Interviewer: The target is the bacterial MTH538 TIR-like domain: MAKRVFFSFHYQDVIDFRANIVRNHNILKYGNGGYFDASLWESAKKQGDIALKRLINGGLNNTSVTAVLIGSDTYSRRWVQYEIIKSIECGNKILGIHINNISCKNKQTKWQGPNPFDYLGLEISQNGRRVKPTIWTGGQWHYYTDLNGFDINQMPQRECGQHFPLSHWFPVYDWVHDNGYVNFEHWII

The starting design is a 66-residue minibinder: MSERLKEFIEELEAKRPYMNNYQFELEIHYLQGEKLAEADADGEFSFEVWREHDRAVADLGKKYMQ

Computed backbone of the complex, before any changes:
């Protein structure tokens, strides 16, 4: 069965083309049935918060993987942050992909943006079966306000009662340096 | 179909005979970005415009990149 992938990204990275290279590579490789792009973007933000959350939650439904496409400002986007945290609650496999090293037609690349998994975290309950999401702002961790705490599968005892940034669990690759054109299908297994 | 979307498809179809699969794949993405940037600059970017272009990318891939 093909993996259904939710792509999370900033819409400026679509206008910049680099997000599209990753999102659409499977169609152009003739392996087109391998992925489903269920992503929603901040361009829909004229709708209210409840409506946006419903769109995101609907888009995540029946996906198994969330791939965050990391441009220069992806880490700070409110709805990218929500998509990541909600993906954890949904039990999706989660990874990040730096897209800045994809060359434009003038052979130029962009500066690497921050890893969003360094700016989000989880506070794990003492029994390891519930988490509260957190966000790094203003030089400290705060509880995340767009999604309440939720139940999870049992965490290892060594992690219980502790807080970790998401980068403790979720890997980040570089599309160019890690040969994403060939390896993406392996990253999402 | 919008004029921008027609231009997108027509420009790519005209280029297809002169490009290998790798070159054509890159050109699809470069041109898609250019057309979406034009729409954004003109105040015409929307989710529907983007999905129309993505459907055209899928159709071009099926038609020309076996």
């Amino acid at each position: 069965m093909a993996k259904r992938v939710f792509f999370s990204f900033h819409y400026q990275d679509v206008i910049d083309f680099r997000a599209n290279i990753v999102r659409n590579h499977n169609i152009l490789k003739y392996g087109n049935g391998g992925y489903f792009d269920a992503s929603l973007w901040e361009s829909a933000k004229k709708q209210g918060d409840i409506a946006l959350k419903r769109l995101i939650n609907g888009g995540l439904n029946n996906t198994s993987v969330t791939a965050v496409l990391i441009g220069s400002d992806t880490y700070s986007r409110r709805w990218v942050q929500y998509e990541i945290i909600k993906s954890i609650e949904c039990g999706n496999k989660i990874l990040g992909i730096h897209i800045n090293n994809i060359s434009c037609k003038n052979k130029q690349t962009k500066w690497q943006g921050p890893n969003p998994f360094d700016y989000l975290g989880l506070e794990i309950s003492q029994n390891g079966r519930r988490v509260k999401p957190t966000i790094w702002t203003g030089g400290q961790w705060h509880y995340y306000t767009d999604l309440n705490g939720f139940d999870i599968n049992q965490m290892p005892q060594r992690e219980c009662g502790q807080h970790f940034p998401l980068s403790h669990w979720f890997p980040v690759y570089d599309w160019v340096h890690d040969n994403g054109y060939v390896n993406f299908e392996h990253w999402i297994i | 179909m919008s004029e921008r979307l027609k231009e997108f498809i027509e420009e790519l179809e005209a280029k297809r005979p002169y490009m290998n699969n790798y070159q054509f794949e890159l050109e699809i993405h470069y041109l898609q970005g250019e057309k979406l940037a034009e729409a954004d600059a003109d105040g015409e970017f929307s989710f529907e415009v983007w999905r129309e272009h993505d459907r055209a990318v899928a159709d071009l891939g099926k038609k020309y990149m076996q």

Where do they meet?

Designer: Binder helices 2 and 3 lie against a largely helical target surface, including nonpolar I15, I21, L28 and W41 and polar R23, N24 and K105. Every structure and binding verdict here comes from prediction, not measurement.

Interviewer: What does W50L do in binder helix 3?

Designer: It is predicted to be advantageous and becomes the current lead. Tryptophan touches target F9, V14, R23 and W41, while leucine keeps only W41. The large ring may fit awkwardly despite its reach.

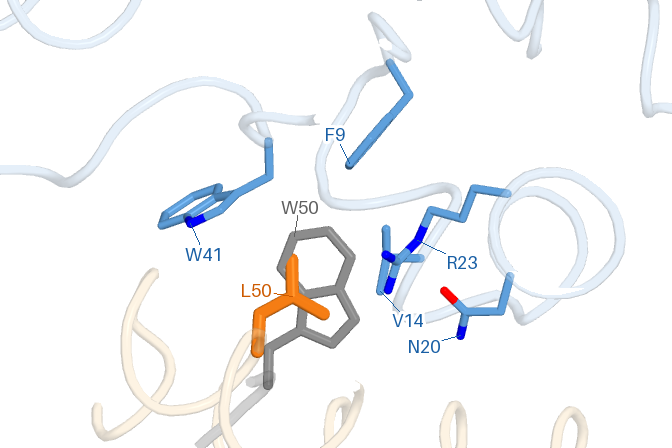
W50L near target F9, V14, R23 and W41, with the old side chain gray, the new orange and target residues blue. Here and below, any dashes link polar atoms that lie close in one sampled model; some don't hold up in repeat predictions, and the text doesn't count them.

Interviewer: And I28A/F45L/A58K?

Designer: Together they are predicted to be damaging. In helix 2, alanine loses the contact with target L28. In the loop, leucine only grazes target Y11, where phenylalanine rested. In helix 3, lysine meets target I27 as alanine did. Lost packing may be responsible, but no single edit can be blamed.

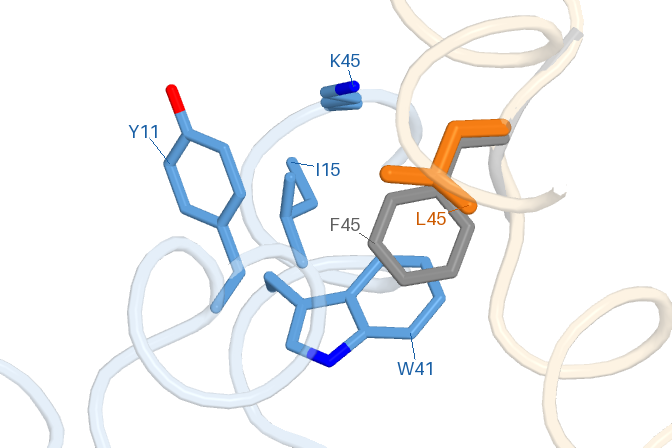
F45L near target Y11, I15 and W41.

Interviewer: What about L50M?

Designer: Methionine is predicted to be tolerated, with no real change, so leucine stays. It trades target W41 for F9, V14, R23 and D37, but touching more surface brings no benefit.

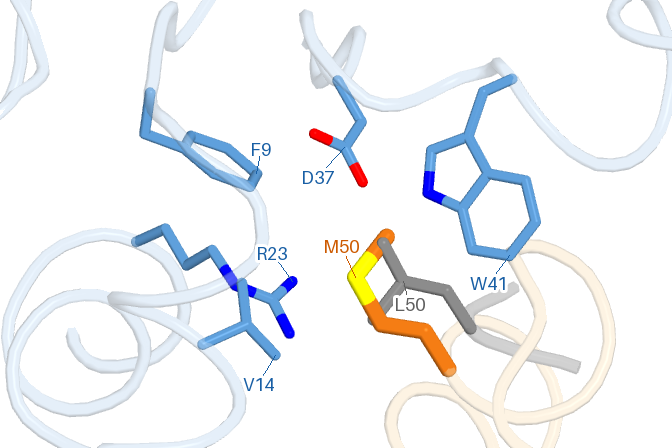
L50M among target F9, V14, R23, D37 and W41.

Interviewer: How does Y30L fare in helix 2?

Designer: It is predicted to be severely damaging. Tyrosine lies against target F17, C104 and K105 and hydrogen-bonds to the S103 backbone. Leucine has neither ring nor hydroxyl, which may be why the variant cannot be placed reliably.

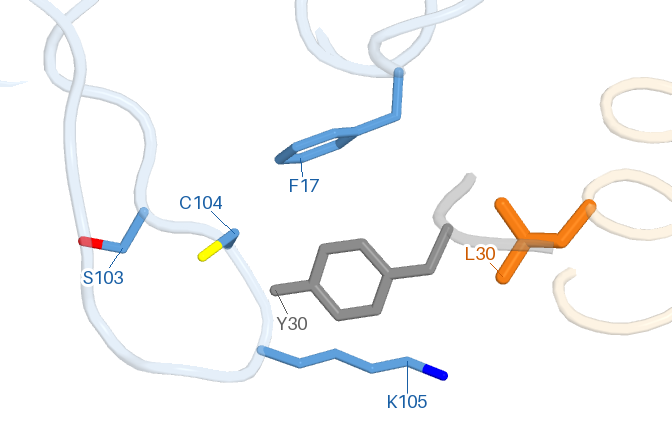
Y30L overlaid on the earlier pose, with target F17, S103, C104 and K105.

Interviewer: And V57W in helix 3?

Designer: This edit is predicted to be damaging. Valine touches target L28, and tryptophan adds N24 and I27. However, binder E25 and I28 lose their packing on target L28, and E25 its hydrogen bond to target Y181, suggesting that the bulk displaces its neighbours.

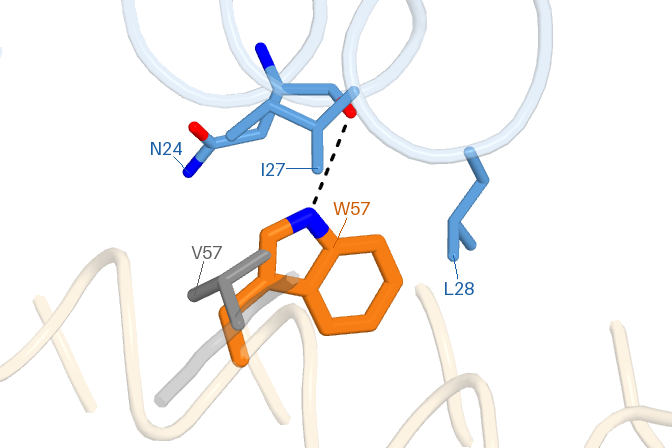
V57W beside target N24, I27 and L28.

Interviewer: What happens with D54N, on the same helix?

Designer: The prediction is that it is severely damaging. Aspartate forms a salt bridge with target R23 and a hydrogen bond with N24; with asparagine, no dependable arrangement emerges. The two are similar in size, so the negative charge probably matters.

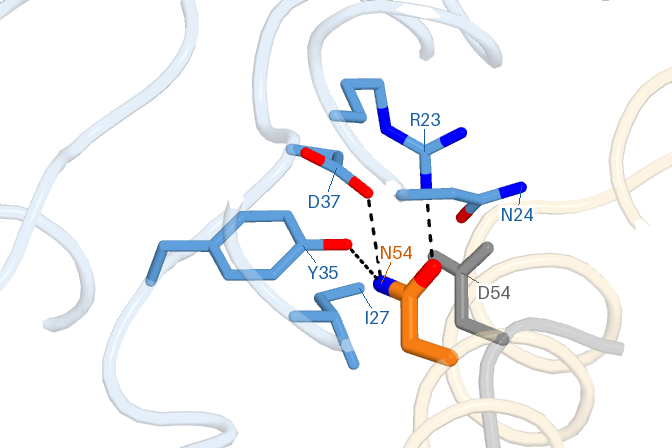
D54N near target R23, N24 and D37.

Interviewer: And L50F?

Designer: Phenylalanine is predicted to be damaging. It leaves target W41 for the same residues methionine reached, so contacts alone don't explain the difference. Taken with tryptophan, it suggests that this position prefers a nonaromatic side chain.

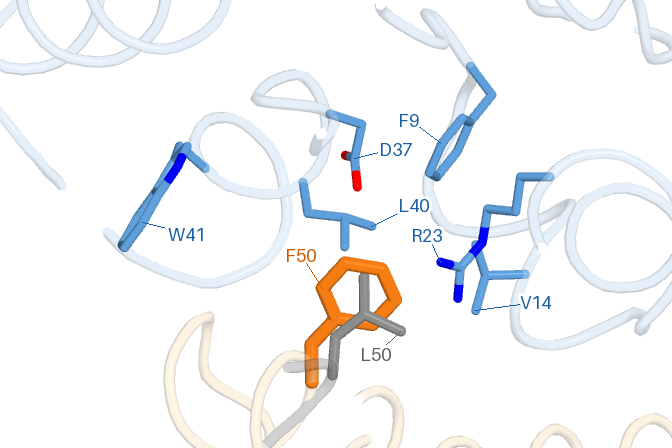
L50F among target F9, V14, R23, D37 and W41.

Interviewer: What comes of E25Y/A58W/Q66Y?

Designer: The combination is predicted to be strongly advantageous, and all three join the current lead. In helix 2, glutamate touched target L28 and bonded to Y181; tyrosine spreads over target I21, N24, H25, I27 and L28, with hydrogen bonds to that helix's backbone. Binder W58 keeps alanine's contact with target I27, adding N26 and a hydrogen bond to N24. At the binder's end, glutamine bonded to the backbone of target Y30 and touched G31, and tyrosine reverses those roles. The rings plausibly bury more surface, though this variant cannot divide the credit.

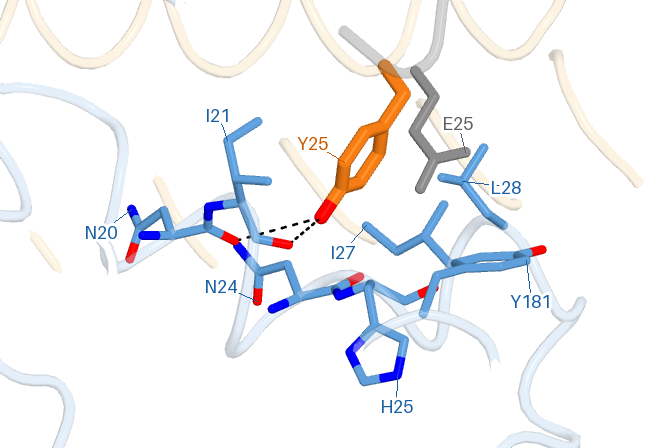
E25Y with target I21, N24, H25, I27, L28 and Y181.

Interviewer: From there, what does W58M do?

Designer: It is predicted to be highly damaging. Methionine retains target I27 but loses N26 and the N24 hydrogen bond, and the binder shifts. Tryptophan's broad ring and its NH may both help seat it.

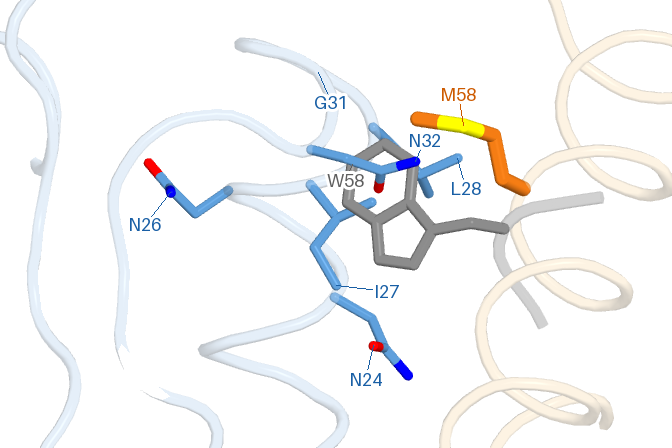
W58M near target N24, N26 and I27.

Interviewer: And Y30R in the binder?

Designer: Arginine is predicted to be severely damaging. Tyrosine's packing on target F17, C104 and K105 gives way to no lasting contact, and the binder moves. Since leucine also fares badly, the aromatic ring seems important, and a positive charge may also be unwelcome near target K105.

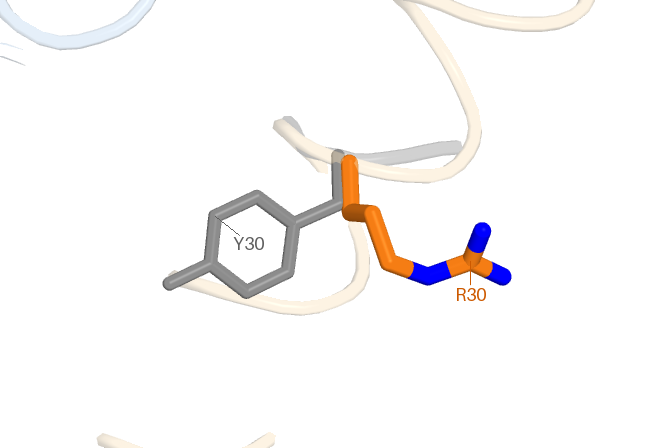
Y30R, with the old binder overlaid on the new pose.

Interviewer: How about D40E/F45V/F47E?

Designer: That set is predicted to be strongly damaging. Binder E40 keeps target I15 and adds a hydrogen bond to Q12. But valine loses target Y11 and S43, and binder E47 exchanges target L40 and W41 for A44. Removing two aromatic rings is a plausible cause, though their effects aren't separated.

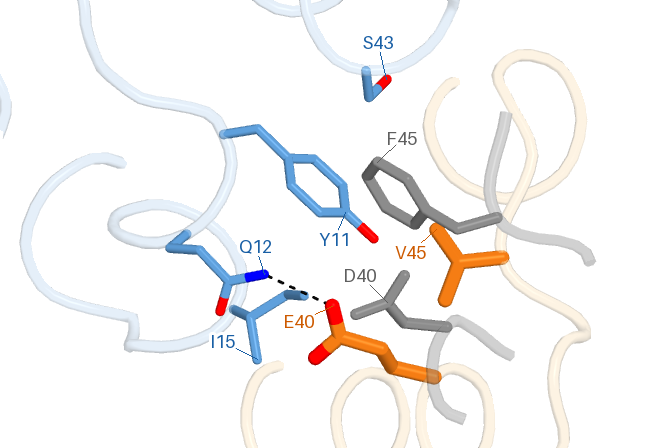
D40E/F45V near target Y11, Q12, I15 and S43.

Interviewer: What does Y66P do at the binder's end?

Designer: Proline is predicted to be very damaging. The packing on target Y30 and the bond to the G31 backbone both vanish, and the binder repositions. Even a terminal residue can apparently serve as an anchor.

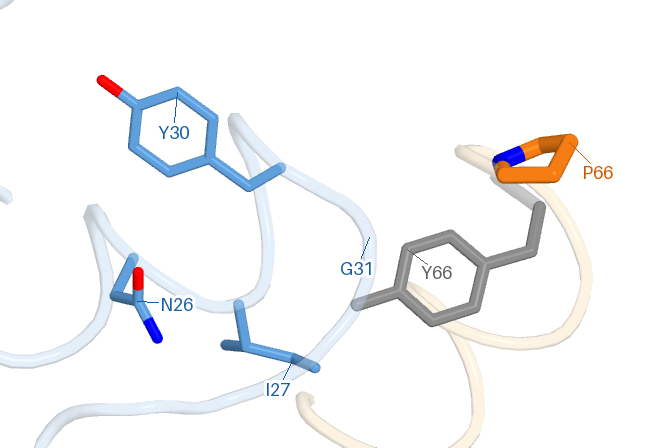
Y66P near target Y30 and G31.

Interviewer: And G33V in helix 2?

Designer: It is predicted to be severely damaging. Glycine just brushes target V14 and I15, and the valine variant has no trustworthy placement. There is probably no room for a branched side chain.

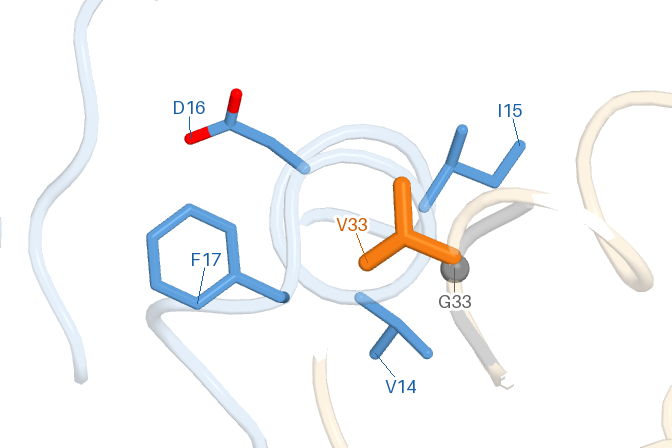
G33V overlaid on the earlier pose, with target V14, I15, D16 and F17.

Interviewer: What about H29S, one turn away?

Designer: Serine is predicted to be advantageous and enters the current lead. It preserves histidine's contacts with target N20, I21 and N24, while adding backbone-mediated hydrogen bonds with N20. The pose shifts, and binder E27 gains a salt bridge to target K105. A smaller residue may let the helix settle more comfortably.

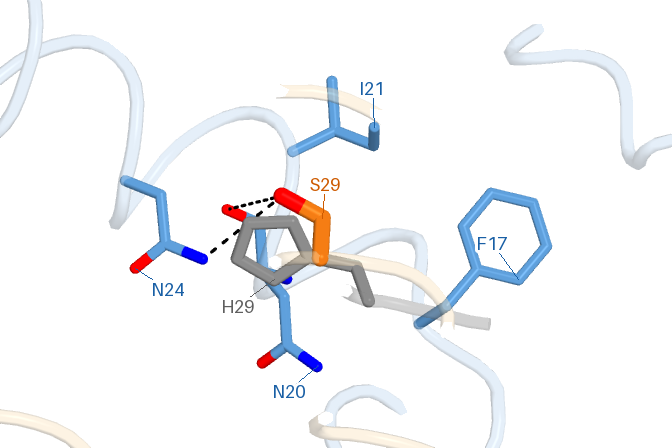
H29S beside target N20, I21 and N24.

Interviewer: And S46N in the loop?

Designer: This is predicted to be tolerated, making no clear difference, so serine stays. Serine has no persistent target contact and asparagine only skims target W41, which fits a peripheral position.

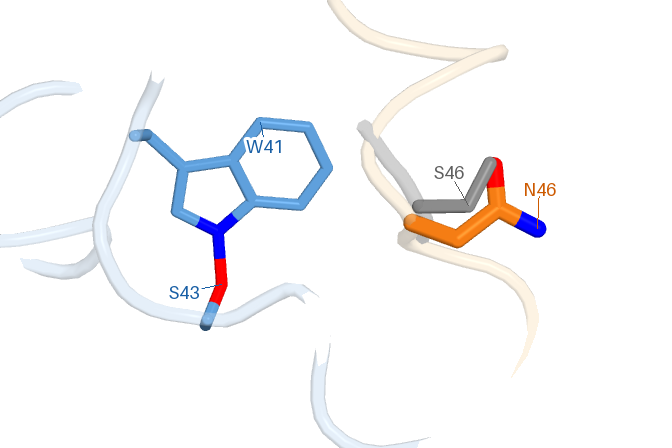
S46N near target W41 and S43.

Interviewer: How does Y25V fare?

Designer: Valine is predicted to be damaging. It keeps target N24 and L28 but loses I21, H25 and Y181, along with the bond to the I21 backbone. Tyrosine's reach therefore seems to contribute in its own right.

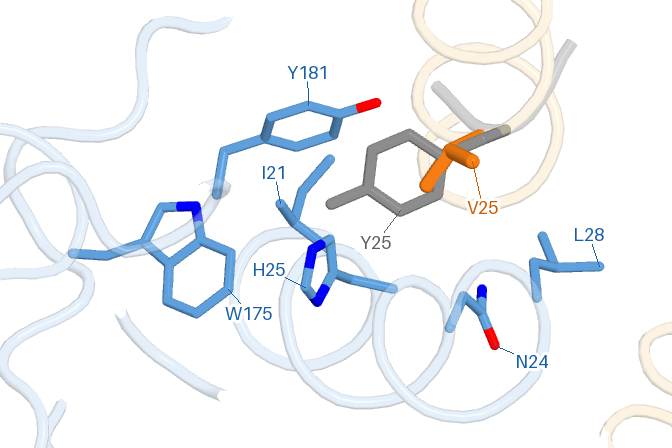
Y25V with target I21, N24, H25, L28 and Y181.

Interviewer: And L36K in helix 2?

Designer: It is predicted to be damaging. Leucine lightly touches target V14 and I15, whereas lysine rests on V14. Binder S29 loses a bond to target N20, and binder L50 loses target F9. Placing a charge against a nonpolar patch may be costly.

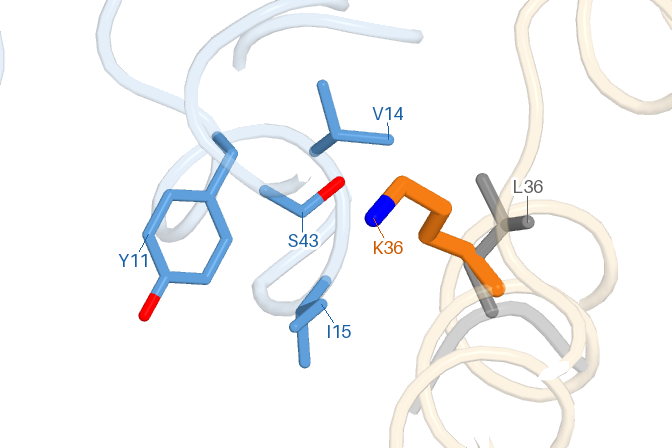
L36K near target V14 and I15.

Interviewer: What about R55K in helix 3?

Designer: Lysine is predicted to be tolerated, leaving things about level, and isn't kept. Neither side chain steadily engages the target, and the charge is conserved.

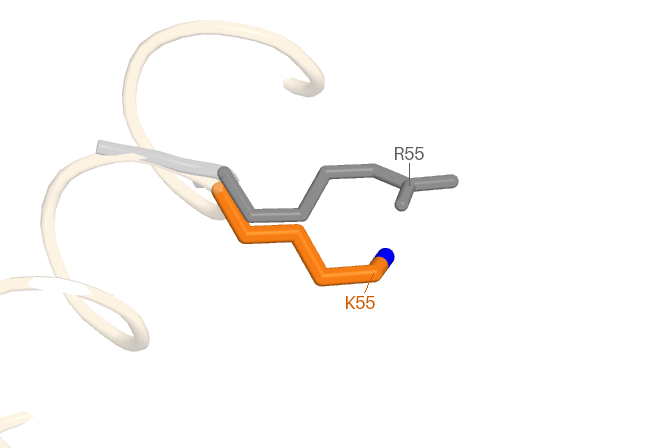
R55K on the binder.

Interviewer: Which design comes out best?

Designer: The one carrying E25Y/H29S/W50L/A58W/Q66Y, predicted to bind far better than the start, with a confidently modelled interface: MSERLKEFIEELEAKRPYMNNYQFYLEISYLQGEKLAEADADGEFSFEVLREHDRAVWDLGKKYMY

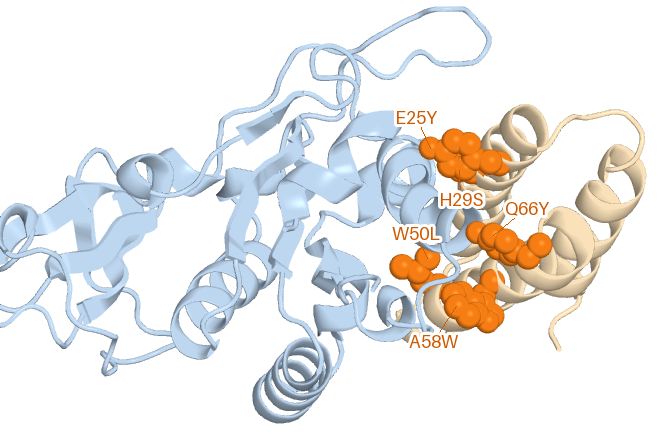
The final complex, with the target pale blue, the binder pale orange and side chains that differ from the start as orange spheres.

Interviewer: So what does this target want from a binder?

Designer: The predictions favor aromatic binder residues at several sites: Y25 along the target helix from I21 to L28, Y30 against target F17 and K105, W58 on target I27, and Y66 by the target backbone around G31. They also favor a negative charge at binder 54, facing target R23. Binder F45 and F47 look worth keeping, though that evidence comes only from combined edits.

Elsewhere on the binder, they favor modest size: serine at 29, glycine at 33, leucine or methionine at 50, and valine at 57. They argue against rings at 50 or 57, lysine at 36, and judging a side chain simply by how much of the target it touches.